# Editing a nanobody against a blowfly Kunitz-domain protein

The target is a BPTI/Kunitz inhibitor domain-containing protein from Lucilia cuprina.

Target sequence: MKVIHIISLIVVLFATYSSGQRCLGGPVTSVCAGDPNIGQTGANCVARILWFYNTAIRQCRRMLYLGCGGNDNRWCSYIDCKLGCRRGRL

Starting nanobody, numbered sequentially along the chain: QVQLQESGGGLVMTGGSLRLSCAVSGRTSYNFVIAWFRQAPGKEREFVSGMILYLGLTYSADSVKDRFTISRDKTKNTVYLQMNSLKPEDTAVYYCAAGYFDLDNSPYSEGGYNYWGQGTQVTVSS

Here is the predicted structure of the unmutated complex.
């Protein structure tokens, strides 16, 4: 098997691994900016605890996301938020 | 982005009343907690009263909960602190603060608040 085929397989695996967060209520792509927004209630809106990045203190914090709406400053886990928002280190 | 401006402080006699105002300018957030803190000379700043805006839920320090009432005028984007039955020990600089409600920080702690006003002096004379 040639090295280029191995690299292609690794790229495919990485692409599938690095896609958006896989949780109920998670956005397609999370961001480290903007005011957190807990969204709204409604039919088929399932409330759950998600994380947001607090830009003023440069920390990931929990919120009760109401299941619908909101913005992209919401993260499925603490680890995802911490790794995704590492820009504040130093 | 968010600015807080206190007003309504002044000199009042024991037993009197004052109403403090906190005007919030800039971007409104569903998740804001607006709170009043105070600092007497030589003391640490302490929590007085707060409101979680999207719930309309209010909470106050035990020392003031039967005398002070926090309220909001949504149309003016202003939070009020009504202070009744004032005592000399209520003399302090009163600060309005705003932060995002979260599940990891105590709403009674100043560390949960990102934005602060400059303060307004309240003096209660005997």
């Amino acid at each position: 098997m040639k090295v280029i085929h191995i690299i292609s397989l690794i790229v495919v695996l990485f692409a599938t691994y690095s896609s958006g967060q896989r949780c109920l209520g998670g956005p397609v792509t999370s961001v480290c900016a903007g005011d957190p927004n807990i969204g709204q209630t409604g039919a088929n809106c399932v409330a759950r605890i998600l994380w947001f990045y607090n830009t003023a203190i440069r920390q990931c914090r929990r919120m009760l996301y109401l299941g619908c709406g909101g913005n992209d400053n919401r993260w499925c886990s603490y680890i995802d938020c911490k790794l995704g928002c590492r820009r504040g280190r130093l | 982005q968010v600015q807080l401006q206190e007003s309504g402080g002044g000199l009042v006699m024991t037993g009197g009343s004052l109403r403090l105002s906190c005007a919030v300018s800039g971007r409104t957030s569903y998740n804001f907690v607006i709170a009043w803190f105070r600092q007497a000379p030589g003391k640490e700043r302490e929590f007085v009263s707060g409101m979680i805006l999207y719930l309309g839920l209010t909470y106050s320090a035990d020392s003031v909960k039967d005398r002070f009432t926090i309220s909001r005028d949504k149309t003016k984007n202003t939070v009020y602190l009504q202070m009744n039955s004032l005592k000399p020990e209520d003399t302090a600089v009163y600060y309005c603060a705003a932060g995002y409600f979260d599940l990891d920080n105590s709403p009674y702690s100043e560390g949960g608040y990102n934005y602060w006003g400059q303060g307004t002096q309240v003096t209660v004379s005997s």

All structures and binding outcomes here are computed predictions, and none has been checked by experiment.

## S29T + D102G

What consequence does S29T + D102G have for binding?

Result: Predicted binding becomes weaker. In the starting binder, S29 in CDR1 rests against target D35, while D102 in CDR3 lies against target F52 and forms a salt bridge with R61. Glycine cannot supply that charge, a plausible cost, but the candidate has no reliable pose and neither edit is isolated. The start remains the working design.

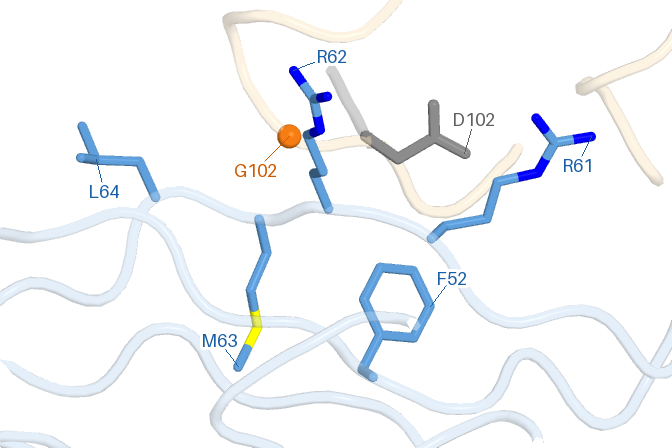
D102G near target F52, R61 and R62, with the old side chain gray, the new one orange and target residues blue. Only one of the repeated predictions is pictured each time, with dashes for its possible hydrogen bonds; some don't hold up in repeat predictions, and the text doesn't count them.

## D102N + N105Q

What does D102N + N105Q do to affinity?

Result: It lowers predicted affinity. Asparagine keeps the shape of binder D102 without the charge that attracts target R61, and glutamine lengthens CDR3's N105, which only grazes that arginine. Lost charge may matter, though no dependable pose emerges to show it. Both edits are dropped.

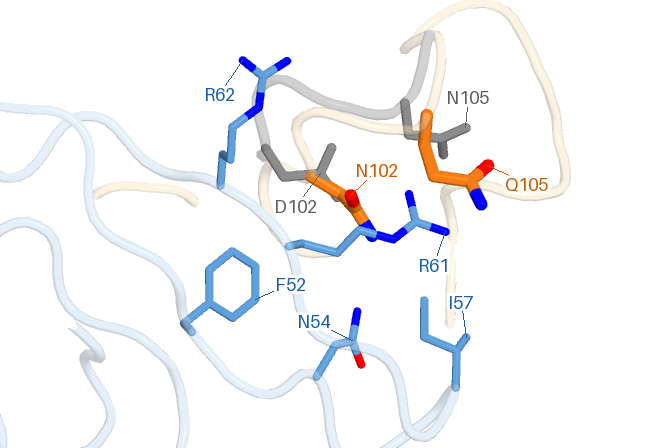
D102N + N105Q laid onto the earlier pose, near target F52, R61 and R62.

## G111S

True or false: the G111S candidate would outperform the working design.

Result: False, the two are predicted to roughly tie. Neither glycine nor serine at this CDR3 position makes a lasting target contact. Binder Y100 gains contact with target N54, to no evident benefit, and G111 stays.

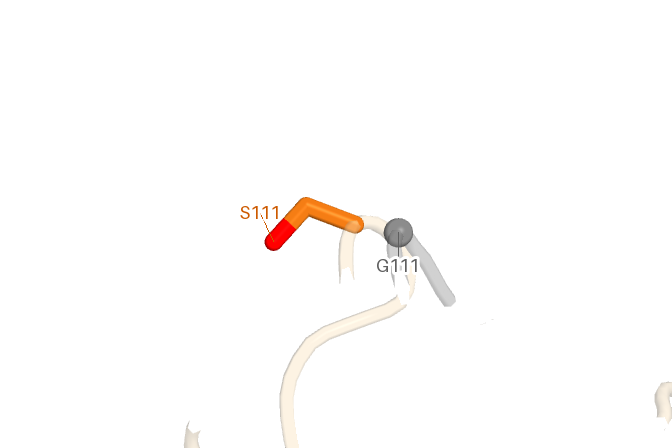
G111S, with no target residue close enough to draw.

## Y100I + D102Q

Does Y100I + D102Q reduce affinity?

Result: Yes, predicted affinity falls. Binder Y100, in CDR3, hydrogen-bonds to target D35 and nestles against D35, P36 and F52. Isoleucine lacks its ring and hydroxyl, while glutamine at 102 cannot form the salt bridge to target R61. Either loss could explain the uncertain pose, and neither edit is kept.

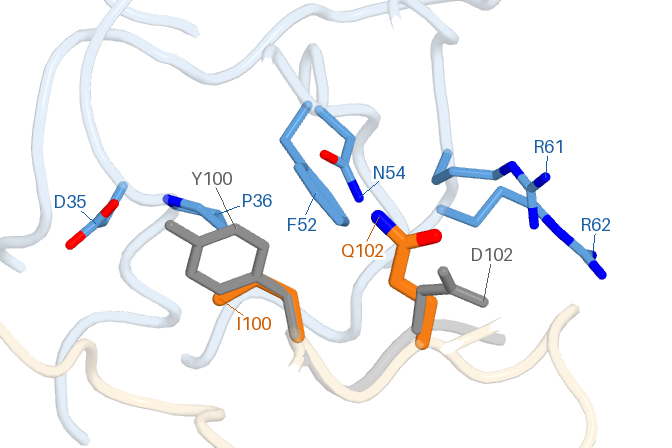
Y100I + D102Q laid onto the earlier pose, near target D35, P36, F52 and R61.

## Y100F + D104G

How does Y100F + D104G affect binding?

Result: Modelled binding weakens. Phenylalanine keeps the ring of binder Y100 but loses the hydroxyl suited to target D35. Glycine strips CDR3's D104 of the side chain that lies along target R61 and R62 and pairs with the latter's charge. The candidate cannot be placed reliably, the two losses cannot be separated, and it is set aside.

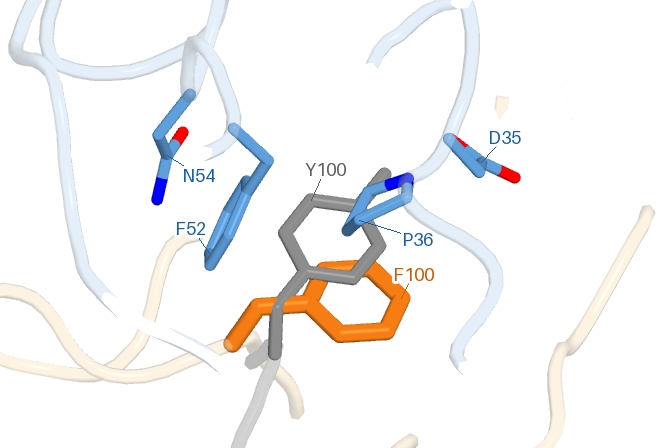
Y100F laid onto the earlier pose, near target D35, P36, F52 and N54.

## Y54N + Y100A

What does Y54N + Y100A do to affinity?

Result: It lowers computed affinity. Binder Y54, in CDR2, leans on target I38, and Y100 spans target D35, P36 and F52. Both rings give way to smaller side chains, which probably cover less surface, although no trustworthy pose confirms this. The working design is unchanged.

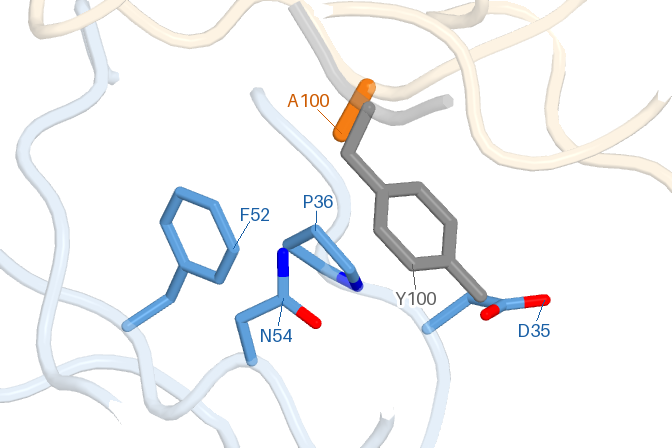
Y100A near target D35, P36, F52 and N54.

## N114Y + Y115M

True or false: N114Y + Y115M would outperform the working design.

Result: True, it is predicted to bind better. In CDR3, binder N114 hydrogen-bonds to target N54 and touches A56; tyrosine gives up the bond and keeps the A56 contact. Position 115 has no steady contact before or after. Binder Y100 now reaches target N54, while binder N31 loses its packing against target I38. These exchanges do not clearly explain the gain. Both edits enter the working design.

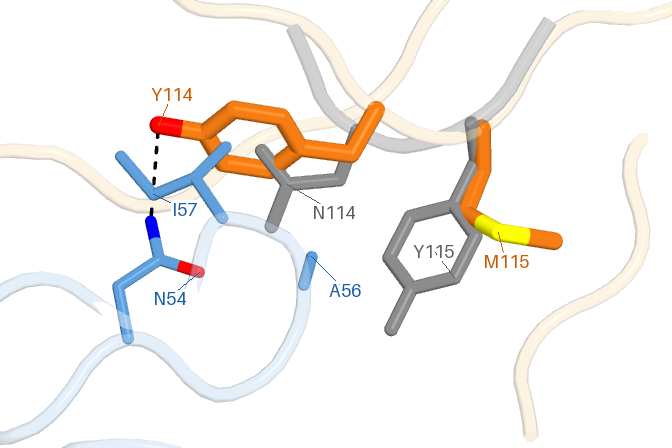
N114Y + Y115M near target N54, A56 and I57.

## Y30N + N31S

Does Y30N + N31S reduce affinity?

Result: No, it raises predicted affinity. In CDR1, binder Y30 simply rests against target N37, whereas N30 hydrogen-bonds to N37 and the backbone of I38 and G39. Binder S31 keeps N31's contact with target P36 and adds hydrogen bonds to the backbone of P36, N37 and I38. Binder R27 and F32 also settle against target D35, and F101 against I38. Small polar side chains appear to suit this loop's exposed backbone. The pair is carried forward.

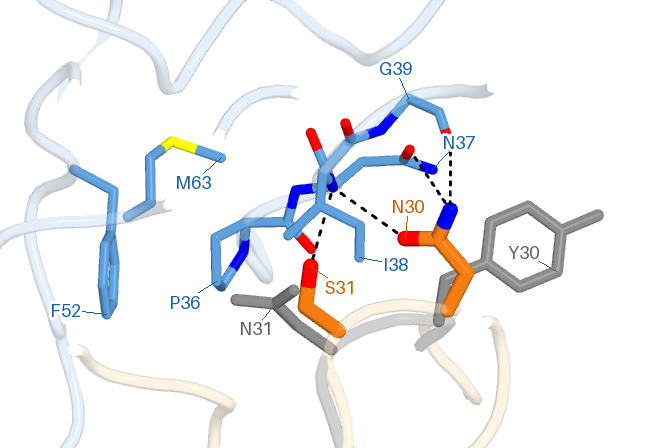
Y30N + N31S beside target P36, N37, I38 and G39.

## Y100G + Y114K

What consequence does Y100G + Y114K have for binding?

Result: Predicted binding becomes much weaker. Glycine removes the binder side chain that meets target D35, P36, F52 and N54, and lysine puts a flexible, charged group where a ring meets target A56. With no credible pose, the cost cannot be divided between them. Both tyrosines stay.

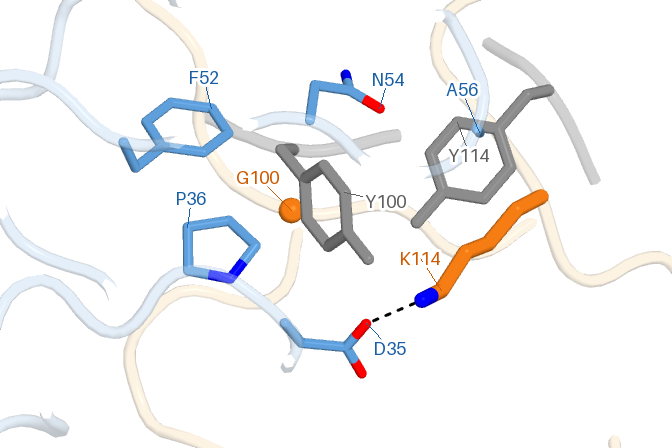
Y100G + Y114K near target D35, P36, F52, N54 and A56.

## D102Y + Y114P

What does D102Y + Y114P do to affinity?

Result: It sharply lowers expected affinity. A bulky neutral ring replaces the binder acid paired with target R61, and proline removes the ring beside target A56 while constraining the CDR3 backbone. Either could disturb the fit, and the pose is unresolved. The candidate is discarded.

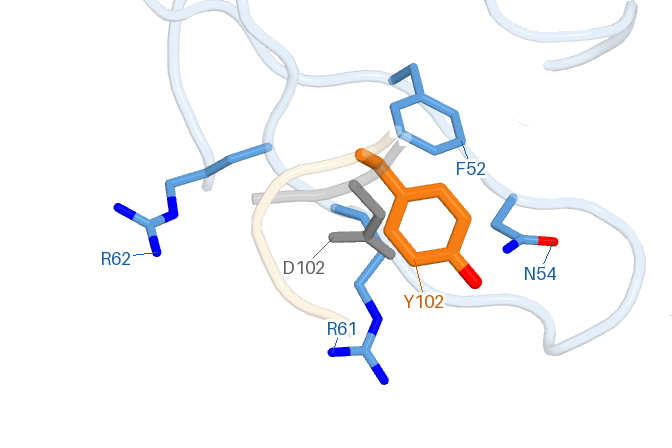
D102Y near target F52, N54, R61 and R62.

## N30S + Y54G

True or false: N30S + Y54G would outperform the working design.

Result: False, they come out about level in the prediction. Binder S30 preserves N30's hydrogen bonds to target N37, I38 and G39. Binder Y54 now lies against target I38, Q40 and L66, whereas glycine merely brushes I38. Binder R27 and S29 also lose hold of target D35, including R27's salt bridge. These contacts may be dispensable, or the edits may offset each other. Neither is adopted here.

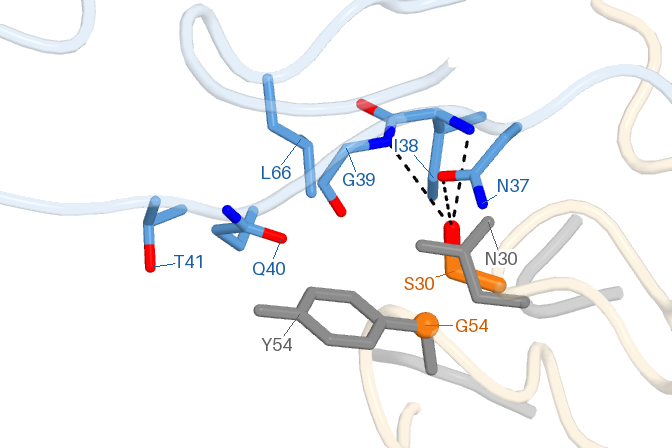
N30S + Y54G near target N37, I38, G39, Q40 and L66.

## G112S

Does G112S reduce affinity?

Result: No, predicted affinity stays about the same. This CDR3 position holds no steady contact as glycine or serine, so the added hydroxyl apparently has no target partner. The working design keeps G112.

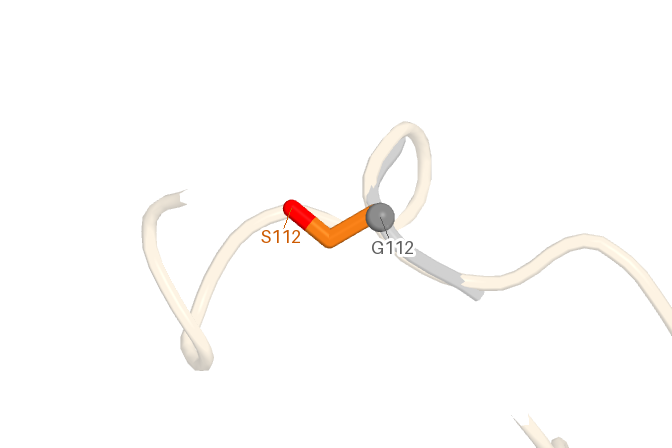
G112S, with no target residue near enough to show.

## N30Y + Y54A

How does N30Y + Y54A affect binding?

Result: Modelled binding is essentially unchanged. Tyrosine at binder position 30 exchanges hydrogen bonds for simple contact with target N37. Binder S29 and S31 lose bonds to the backbone of target P36 and N37, respectively. Alanine at 54 retains only the contact with target I38, which binder L55 now joins. A smaller residue at 54 might offset the CDR1 losses, but the pair is not kept.

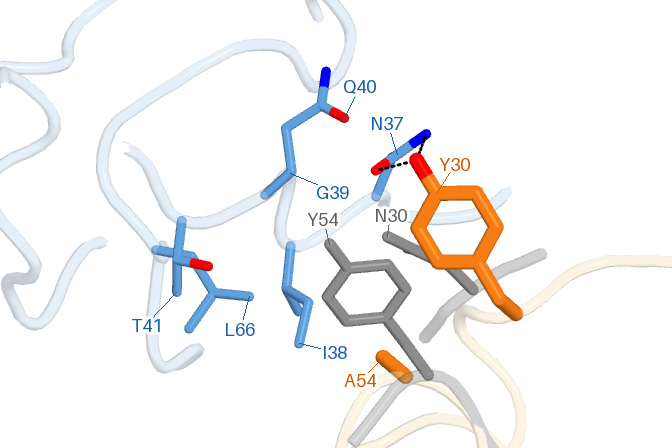
N30Y + Y54A near target N37, I38, G39, Q40 and L66.

## Y54G

What does Y54G alone do to affinity?

Result: It raises predicted affinity. The binder loses a ring lying against target I38, Q40 and L66, and glycine only skims I38 and L66. Binder S29 also leaves target D35, and N30 loses its bonds to target N37 and I38. The contacts do not explain the gain; glycine may let CDR2 settle more comfortably. Since the same edit only ties when paired with N30S, asparagine seems preferable to serine at 30. Y54G joins the working design.

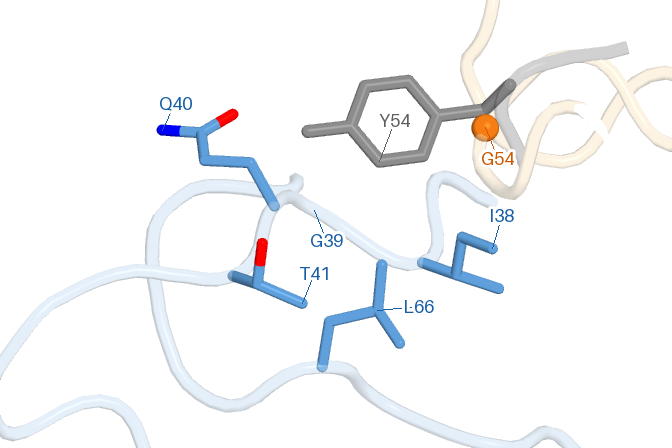
Y54G near target I38, Q40 and L66.

## S31N + Y100V

True or false: S31N + Y100V would outperform the working design.

Result: False, it is predicted to fall far short. Binder N31 touches target P36 and I38 but lacks serine's hydrogen bonds to their backbone and N37's. Binder V100 keeps target P36 and F52 but loses D35 and N54. Binder N30 regains bonds to the target loop, while F101, D104 and Y114 each give up an interaction. Lost hydrogen bonding at either edited position could be responsible. Both edits are dropped.

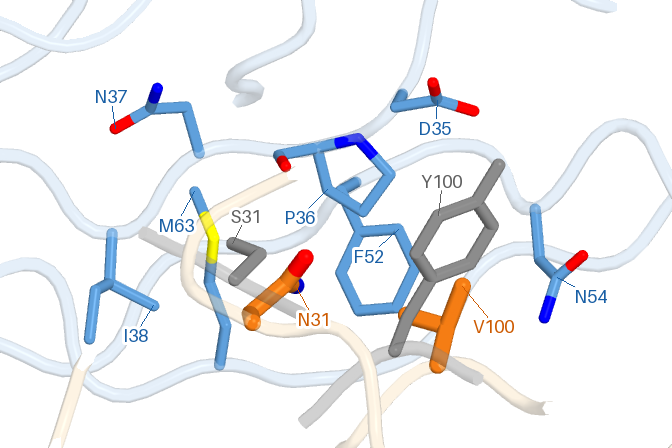
S31N + Y100V near target D35, P36, N37, I38, F52 and N54.

## V33L + N105S

Does V33L + N105S reduce affinity?

Result: No, computed affinity rises. Binder S105 hydrogen-bonds to target R61, which N105 only grazes. Binder D104 trades a backbone hydrogen bond to R61 for packing against it, and binder R27 loses its salt bridge to target D35. Position 33, in CDR1, has no steady target contact either way. The serine bond is a plausible benefit, though leucine could help indirectly. Both edits are carried forward.

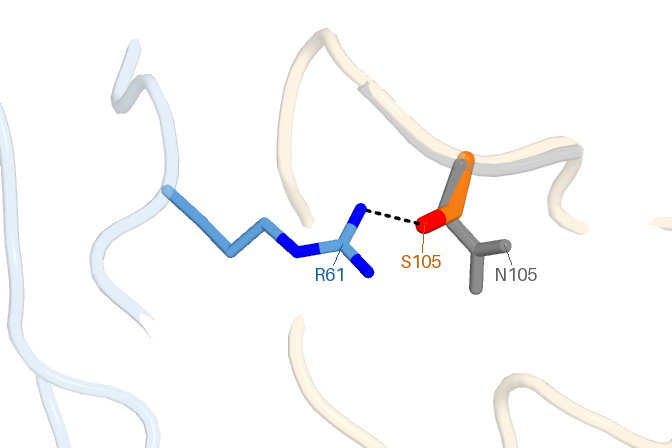
N105S beside target R61.

## S29K + L103Y

What consequence does S29K + L103Y have for binding?

Result: Predicted binding becomes far weaker. Binder K29 touches target D35 but loses serine's hydrogen bond to the P36 backbone. In CDR3, L103 fits against target I49, R62, M63 and L64. Tyrosine keeps I49, R62 and the backbone-to-backbone bond with R62, but loses M63, L64 and a further bond to R62. Leucine may fit this largely hydrophobic strand surface better, though the edits are not separated. Neither is kept.

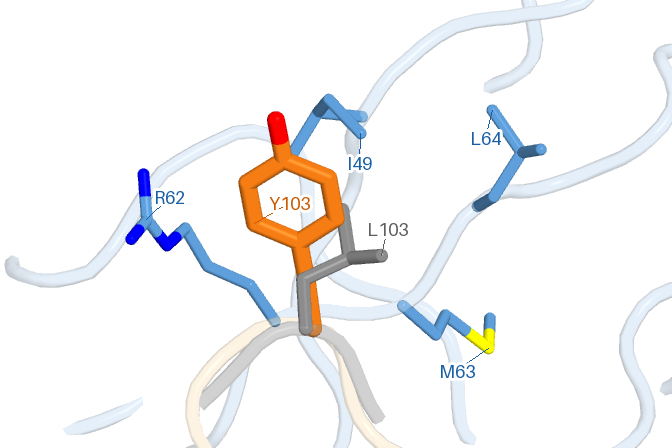
L103Y near target I49, R62, M63 and L64.

## S31V

What does S31V do to affinity?

Result: It greatly lowers predicted affinity. Binder S31 touches target P36 and hydrogen-bonds to the backbone of N37 and I38, whereas valine makes no lasting contact. The pose shifts: binder S29 and N30 lose their bonds to the target backbone, and F32 moves from target D35 to N37 and I38. This single edit suggests that the site needs a small hydroxyl and cannot accommodate a branched, nonpolar group. S31 stays.

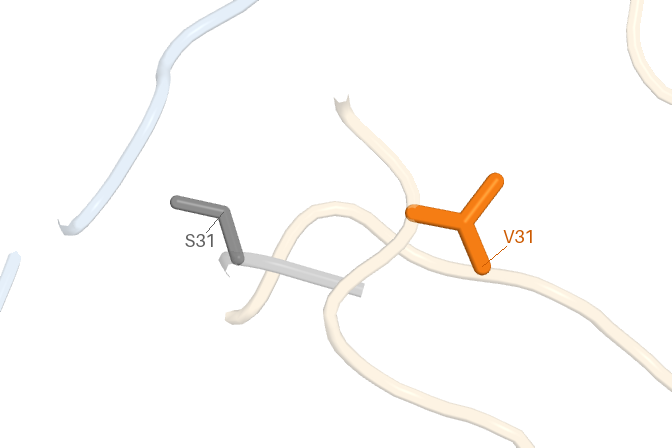
S31V, with the old binder laid onto the new pose and no target residue close enough to draw.

## The final design

The best design carries Y30N + N31S + V33L + Y54G + N105S + N114Y + Y115M. It is predicted to bind far better than the start, with a confidently modelled interface.

Final sequence: QVQLQESGGGLVMTGGSLRLSCAVSGRTSNSFLIAWFRQAPGKEREFVSGMILGLGLTYSADSVKDRFTISRDKTKNTVYLQMNSLKPEDTAVYYCAAGYFDLDSSPYSEGGYYMWGQGTQVTVSS

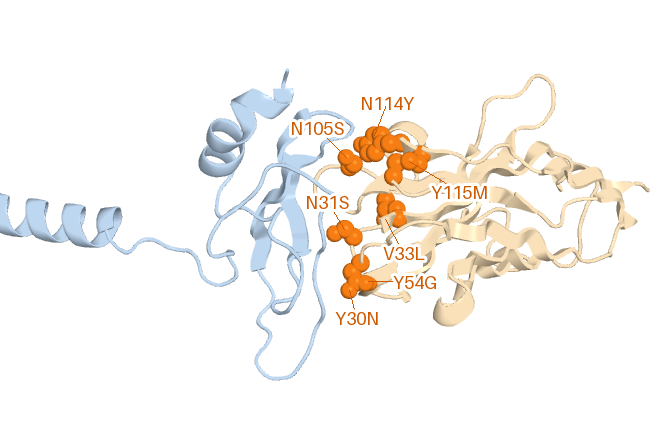
The final complex, with the target pale blue, the binder pale orange and side chains that differ from the start as orange spheres.

## What this target wants

Along the target's P36 to G39 loop, the predictions favor small polar CDR1 residues that hydrogen-bond to the backbone. Binder S31 has the clearest support, with S29 and N30 beside it. Nearby in CDR2, they favor glycine over tyrosine at 54, despite its sparser contacts.

In CDR3, they favor Y100 between target D35, P36, F52 and N54, acidic D102 and D104 opposite target R61 and R62, and L103 against the hydrophobic strand surface. Binder S105 adds a bond to target R61, and Y114 covers target A56 and I57. All of these preferences rest on paired edits, so their individual weights are uncertain.

Serine at binder position 111 or 112 brings no predicted gain. The predictions argue against valine at 31 and, more tentatively, against replacing Y100, neutralizing D102 or D104, or enlarging L103.